# Editing a nanobody against a carboxymuconolactone decarboxylase-like protein

The nanobody covers a surface of helices and loops where a hydrophobic patch lies beside an acidic stretch. This surface belongs to a carboxymuconolactone decarboxylase-like domain-containing protein from the Bacteroidota/Chlorobiota group.

Target sequence: MPESFAEHQERVREMAREKYPFIPNQIRVLNEHSPAAAETYIATMNAIEDGELAPHEREAVILAISRYNDCHYCARTHAFLGSEAGLSNDAIEAIHRGGLPEEPRLRALVQATRILLDKRGWLDREDIETLDRRSVSRTDLYEINVLIGLKIFSNYVNHVARTEVDEPITQAPNIQEMWPVVGKMKWQGEGEAPKTTYR

Starting nanobody: EVQLVESGGGVVQPGGSLRLSCAASGFNLVKYRISWVRQAPGKGPEWVSYIKRTRGRPRYADSVKGRFTISRDNSKNTLYLQMNSLRPEDTALYYCAKPFFELLAGLSGLSSQGTLVTVSS

Folding the sequences together gives this model.
Amino acid sequence: MPESFAEHQERVREMAREKYPFIPNQIRVLNEHSPAAAETYIATMNAIEDGELAPHEREAVILAISRYNDCHYCARTHAFLGSEAGLSNDAIEAIHRGGLPEEPRLRALVQATRILLDKRGWLDREDIETLDRRSVSRTDLYEINVLIGLKIFSNYVNHVARTEVDEPITQAPNIQEMWPVVGKMKWQGEGEAPKTTYR
Amino acid sequence: EVQLVESGGGVVQPGGSLRLSCAASGFNLVKYRISWVRQAPGKGPEWVSYIKRTRGRPRYADSVKGRFTISRDNSKNTLYLQMNSLRPEDTALYYCAKPFFELLAGLSGLSSQGTLVTVSS
Repeated sequence: MPESFAEHQERVREMAREKYPFIPNQIRVLNEHSPAAAETYIATMNAIEDGELAPHEREAVILAISRYNDCHYCARTHAFLGSEAGLSNDAIEAIHRGGLPEEPRLRALVQATRILLDKRGWLDREDIETLDRRSVSRTDLYEINVLIGLKIFSNYVNHVARTEVDEPITQAPNIQEMWPVVGKMKWQGEGEAPKTTYR
Repeated sequence: EVQLVESGGGVVQPGGSLRLSCAASGFNLVKYRISWVRQAPGKGPEWVSYIKRTRGRPRYADSVKGRFTISRDNSKNTLYLQMNSLRPEDTALYYCAKPFFELLAGLSGLSSQGTLVTVSS
């Protein structure tokens, strides 16, 4: 018998319970309307987590993408996850403000992420050579590009759904320490894009 | 229920060695991508080392590369960090990190304490 829509939703819930301590609101809003989309997010995240970027490096990239796209859900969730993975508070706050972390490797990765986003992947020879001199390899660039695609997908879903940050995350001690910077952004009216001031 | 129990810390002189353990229970360690993270007194977290869920080379922070070795024993559901040639700046609380663990620990009433490493002459 082919899997029903409801059966697919339940299988996604099982996938989410395997990966997360609770079903994140982002997964819940995806799964409500498209268990295929929810499954795609979880499966792709699992795959890229086995890549060459370290967990804290991947979180820095995700924060940069999510700030670039003004997704408050992902910016806050990944501030928490980044802290757990060993990003310093200063690095998280710098990226959230549109700046750069001080640590050279993270700085280079965030720069590469923003260049890729700005140019929509159209890096010229000088861009690639400059990034390579900063130890951003072709492998790093391709993994960053996977994250760009995945987070544009989830950032835009969160914009459509107005996804609220999970209550347990808003209460986490490590997120509370950074709350003056990363907390309390509110959506700007229904249907309007949030404004951004970073450069 | 879900626990990560770190052990193996202590006081050592510069140049000494320690082996840290992170024993997991309530979940299968092999299904997660686990890191060692440290936090020096008065400072924020700092990533130390990462081992992939599947095959692949471990990764290390530049500050510990060549001195520390991460490994995993799946039959014991335990992650290890072998620390050699220890320096005073390695002094920190060391813990293993699973995504969402602090949240999970708080929800279940469990807490990861980490294991303290002090390097002093």

Numbering runs sequentially along each chain, with no antibody scheme. Every structure and outcome here reflects a computed picture of the interface, and none is an experimental measurement.

At the start, binder loop 100–104 lies across target E84 and the patch formed by Y20, P21, F22, F80, L81, P168 and I169. Binder R33, K52, R53 and R59 face the target's acidic E49, D50, E52 and E57. Each round edits the parent, meaning the best design so far.

## Round 1: S35L/R53D/F100T

S35L/R53D/F100T scores below the starting design. In the parent, binder S35 grazes target P55, R53 forms a salt bridge with target D50, and F100 rests on the hydrophobic patch. The variant cannot be placed reliably. An aspartate facing an acid and a small threonine replacing a ring are both plausible causes.

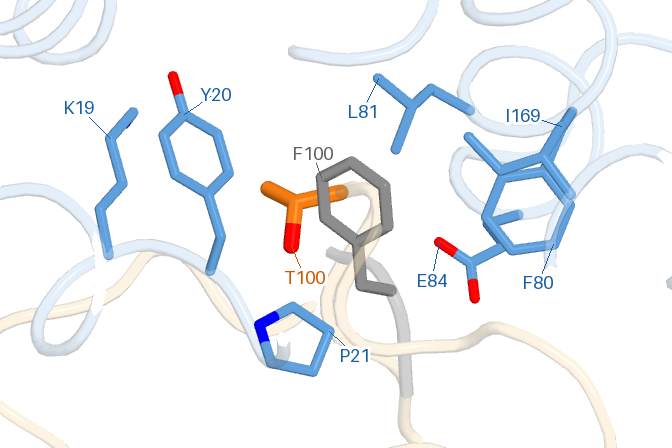
F100T is laid onto the earlier pose near target Y20, P21, F80 and L81, with the old side chain gray, the new one orange and target residues blue. Here and below, any dashes link polar atoms that lie close in one sampled model; only those that persist from model to model count as bonds in the text.

## Round 2: F100I/L104D

F100I/L104D is expected to hurt. Binder F100 and L104 both lean on target P21 in the parent, and F100 also reaches target Y20, F80, L81 and I169. No dependable pose emerges. Isoleucine may cover the patch less well, or aspartate may be costly beside nonpolar groups.

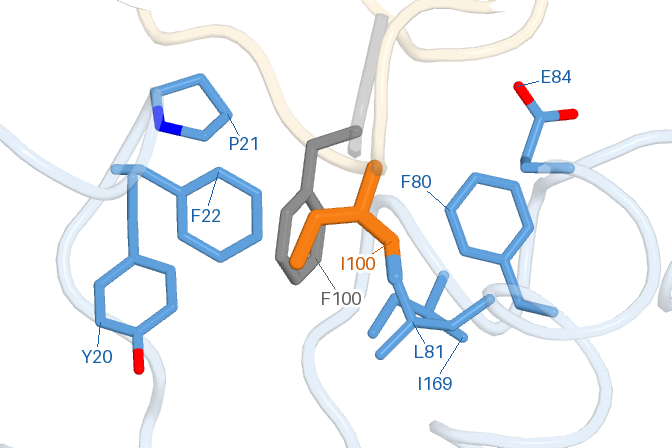
F100I is shown with target Y20, P21, F80, L81 and I169.

## Round 3: L103W

The single swap L103W scores below the parent. The leucine nestles against target F22, F80, P168 and I169, whereas the tryptophan variant has no trustworthy placement. The larger, rigid indole may not fit this arrangement of the loop.

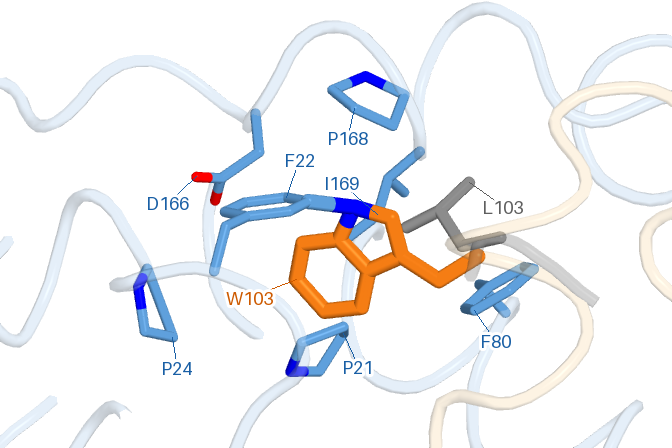
L103W appears beside target F22, F80, P168 and I169.

## Round 4: Y50P/L107T

With Y50P/L107T, the design scores below the parent. Binder Y50 lies against target A54 and P55 and hydrogen-bonds to the backbone of target E49, while binder L107 has no lasting contact. The new pose is uncertain. Proline is the likelier culprit, since it removes the ring and can distort a beta strand.

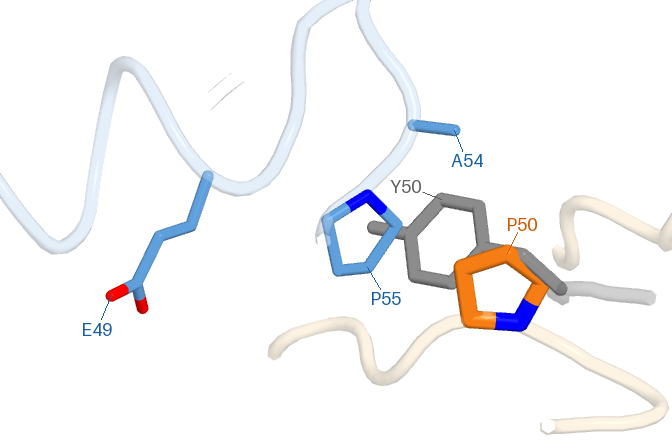
Y50P is drawn with target E49, A54 and P55.

## Round 5: K52R/F101H/L104V

K52R/F101H/L104V is expected to hurt, so the starting design remains the parent. There, binder K52 pairs with target E52 and bonds to the G51 backbone, the backbone of binder F101 bonds to target E84, and L104 touches target P21. The swaps look modest, but without a reliable pose the contacts cannot explain the drop.

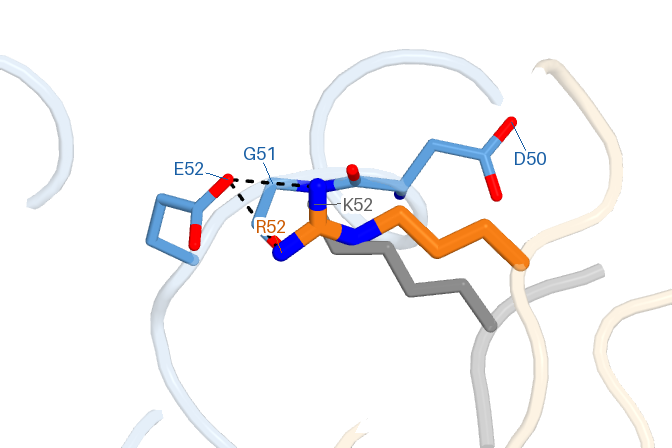
K52R is shown next to target D50, G51 and E52.

## Round 6: R33Y/F100Y

R33Y/F100Y scores far above the starting design and becomes the parent. Binder R33 forms salt bridges with target E49 and D50 but sits near the positive target K19. Y33 gives up those charge interactions and lies against target E49 and P55. Binder Y100 keeps the backbone bond to target E84, contacts target K19, Y20, E49 and L81, and adds a hydrogen bond to E49.

Nearby, binder F101 settles onto target Y20 and P21, and R53 gains a salt bridge with target E49, while some contacts lapse, including binder L103 with target F22. Relief of repulsion and the new hydroxyl at 100 may both contribute, but neither swap is tested alone.

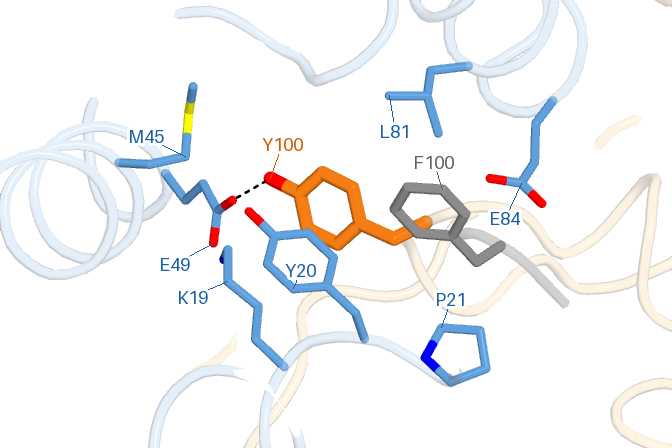
F100Y is shown among target K19, Y20, E49, L81 and E84.

## Round 7: S35F

S35F is expected to hurt badly. The small serine only brushes target P55, and the phenylalanine variant finds no convincing pose. There is probably too little room here for a ring.

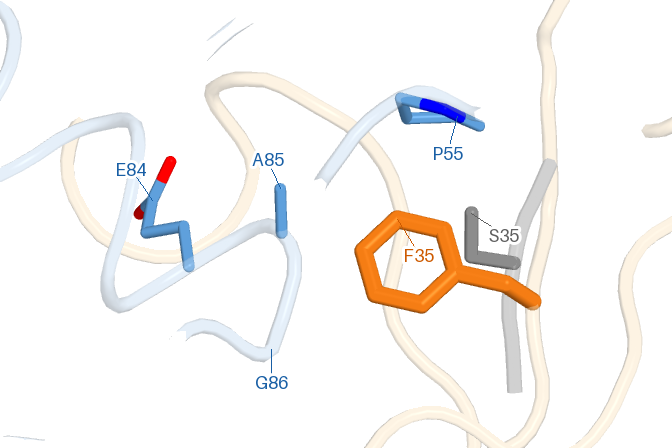
S35F is drawn near target P55, E84, A85 and G86.

## Round 8: F101E

F101E scores below the parent. The phenylalanine covers target Y20, P21, F22, T77, L81 and I169, while glutamate retains only the backbone bond to target E84. Binder Y100 and L103 pick up parts of the patch, but Y100 and R53 lose their polar links to target E49. Lost packing and a new negative charge near E84 may both matter.

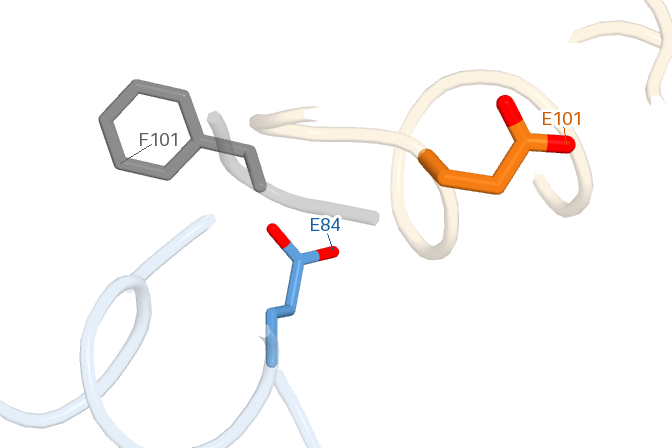
F101E is shown with target E84, the old binder laid onto the new pose.

## Round 9: L103T

L103T scores about level with the parent and is not kept. Binder L103 now lies against target E84, and threonine trades that packing for a hydrogen bond to the same residue while preserving the backbone bond. The exchange appears roughly even.

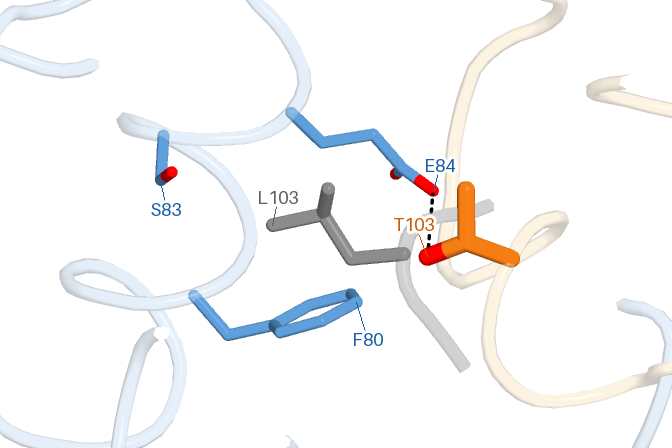
L103T appears beside target F80, S83 and E84.

## Round 10: Y33L/S35M/F101V

Y33L/S35M/F101V scores far below the parent. It removes the binder's Y33 ring from target E49 and P55, shrinks F101 on the hydrophobic patch, and enlarges S35 near target P55. No reliable pose remains. Crowding at 35 would agree with round 7, though any of the swaps could contribute.

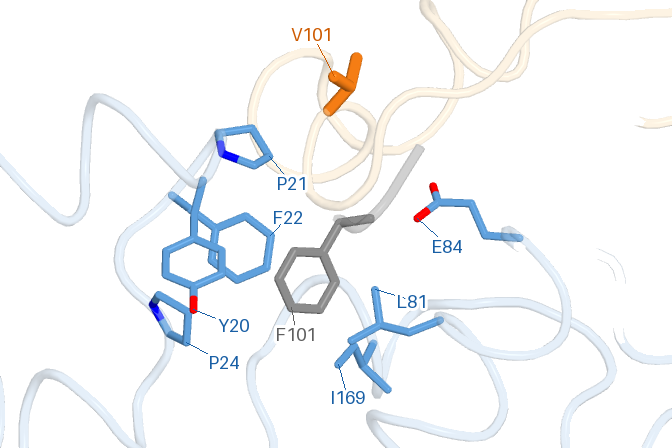
F101V is laid onto the earlier pose near target Y20, P21, F22, L81 and I169.

## Round 11: P99W/L103P

P99W/L103P is expected to hurt severely. Binder P99 just skims target K19 and E84, and the L103 backbone bonds to that same E84. The variant's placement is unresolved. Removing one proline and introducing another may reshape the loop, and tryptophan adds considerable bulk.

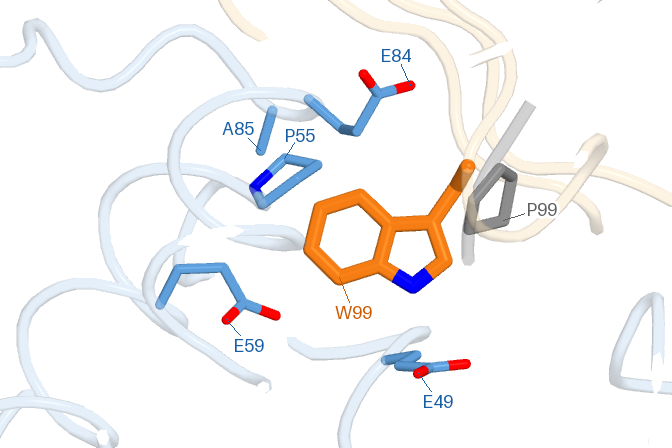
P99W is shown with target E49, P55, E59, E84 and A85.

## Round 12: R59S

On its own, R59S scores below the parent. The arginine forms a salt bridge with target E57 and bonds to the backbone of target E52, whereas serine holds no steady contact. Binder R57 picks up target E52, but K52 and R53 lose links to the acidic stretch. The long cation seems worthwhile despite the nearby target R105.

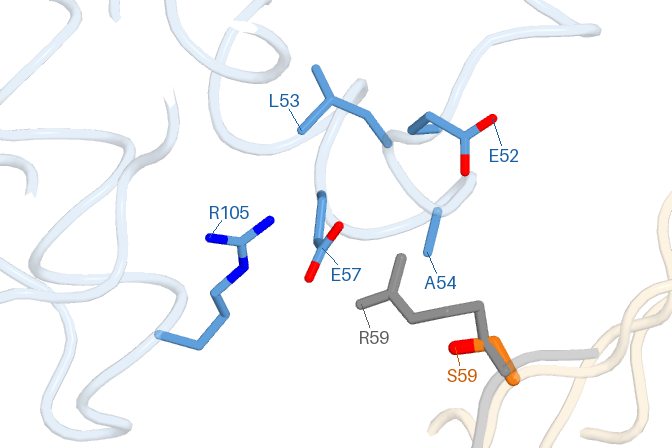
R59S is drawn with target E52, E57 and R105.

## Round 13: Y50S/R53S/Y100K

Y50S/R53S/Y100K scores far below the parent. In the parent, binder Y50 covers target A54 and P55, R53 pairs with target E49 and D50, and Y100 spans the target from E49 to L81. The variant has no credible pose, perhaps because several anchors disappear together.

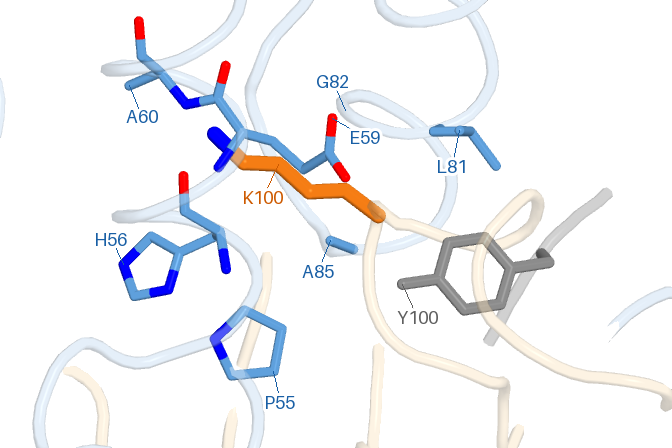
Y100K is laid onto the earlier pose, with target P55, H56, E59 and L81.

## Round 14: L104R

L104R is expected to make little difference, and the parent stays. The leucine touches target F22, P168 and I169, while arginine makes no persistent contact. That packing appears dispensable in this parent, perhaps because binder F101 also covers target F22 and I169.

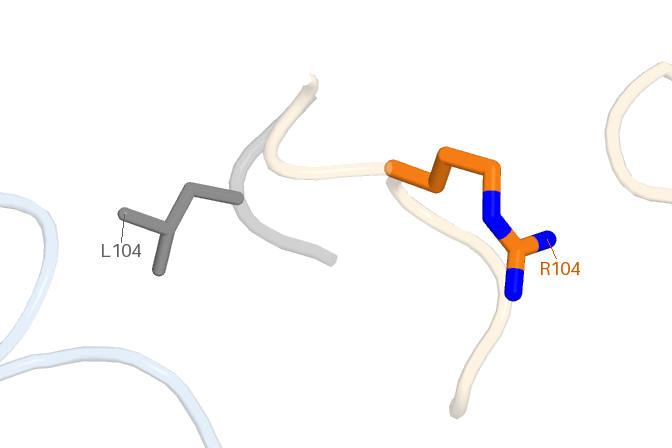
L104R is shown with the old binder laid onto the new pose and no target residue close enough to draw.

## Round 15: R57K

R57K is expected to help and is carried forward. Neither residue holds a steady contact with the target, and binder R53 and T54 lose interactions with target E49 and D50, respectively. The contacts do not explain the gain.

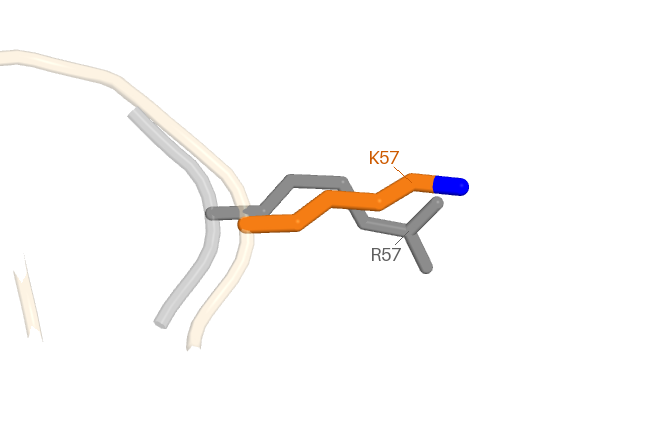
R57K appears with no target residue near enough to draw.

## Round 16: Y32R/Y100M

Y32R/Y100M scores far below the new parent. Binder R32 keeps the tyrosine's bond to the backbone of target E18 and adds one to that of K19. Binder M100 loses the hydrogen bond to target E49 and lies on target Y20, P21, F22, L81 and I169, while binder F101 loses part of its hold on the patch. Methionine may displace its neighbor, or the arginine's charge may be unwelcome near target K19.

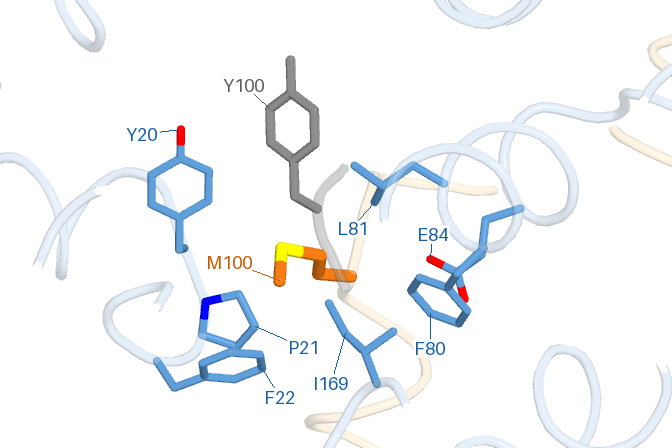
Y100M is shown among target Y20, P21, F22, L81 and I169.

## Round 17: T54R/F101S/E102L

T54R/F101S/E102L scores above the parent, and all three swaps are kept. Binder position 54 only grazes target D50, before and after. Binder S101 gives up the ring's packing but keeps its backbone bond to target E84. L102 also keeps its backbone bond and now lies against target E84 and W179.

Binder Y100 now covers target P21, F22, F80 and L81 and regains a backbone bond to E84, while L103 returns to target F22. Removing an acid beside E84 and covering the patch with neighboring residues may outweigh the lost ring, though no swap is isolated.

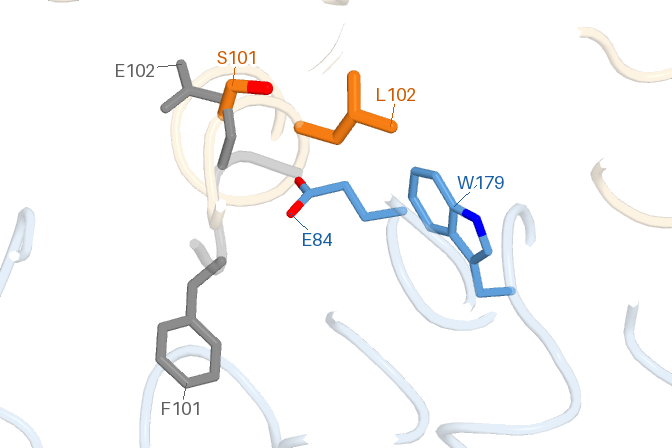
F101S and E102L are shown with target E84 and W179, the old binder laid onto the new pose.

## Round 18: Y33L/Y100K

Y33L/Y100K is expected to hurt greatly. The parent holds Y33 against target E49 and P55, and Y100 on the hydrophobic patch. The variant cannot be positioned with confidence. Losing both rings and bringing a charge to a nonpolar surface is a plausible explanation.

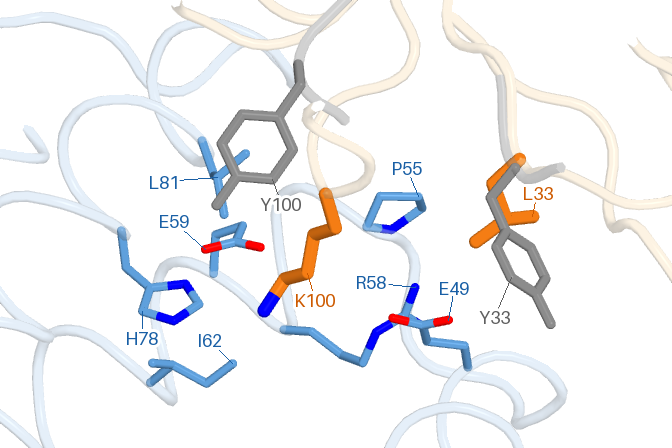
Y100K and Y33L are laid onto the earlier pose near target E49, P55, E59 and L81.

## The design with R33Y/T54R/R57K/F100Y/F101S/E102L

The best design comes from round 17 and combines the swaps of rounds 6, 15 and 17. It scores far above the start, and its interface is predicted with confidence.

Final sequence: EVQLVESGGGVVQPGGSLRLSCAASGFNLVKYYISWVRQAPGKGPEWVSYIKRRRGKPRYADSVKGRFTISRDNSKNTLYLQMNSLRPEDTALYYCAKPYSLLLAGLSGLSSQGTLVTVSS

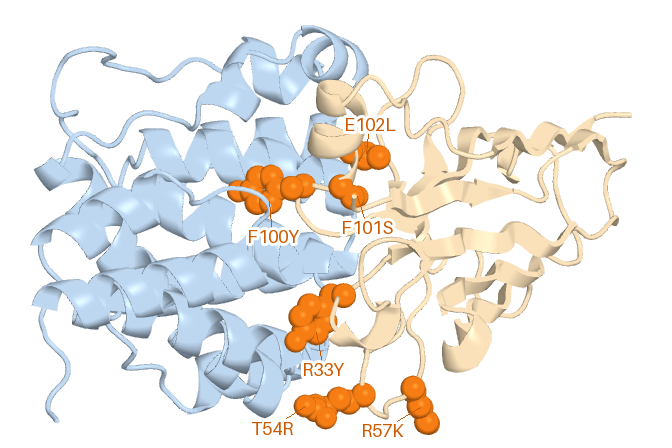
The whole final complex shows the target in pale blue and the binder in pale orange, with side chains that differ from the start as orange spheres.

## What this target wants from a binder

The predictions favor tyrosines at binder positions 33 and 100, the first against target E49 and P55 and the second on the hydrophobic patch. They arrive together in the largest gain, and every later variant replacing either fares far worse, always alongside other swaps.

Around target E84, they favor backbone hydrogen bonds from binder 100–102 and no acidic side chains. Serine can serve at 101 in a loop with leucine at 102 and neighbors covering the patch. Leucines at 103 and 104 complete that cover, although earlier parents tolerate threonine and arginine there, respectively.

Along the acidic stretch, the favored design pairs binder K52, R53 and R59 with target E52, D50 and E57, with R59 supported by a single swap. It also retains binder Y50 on target A54 and P55, and binder W47 on target H56 and G86. Lysine is preferred to arginine at binder 57 for no visible reason.

The predictions argue against bulk at binder 35, tryptophan at 103 and glutamate at 101. Less directly, they disfavor nonaromatic residues at 100 and new prolines at 50 or 103.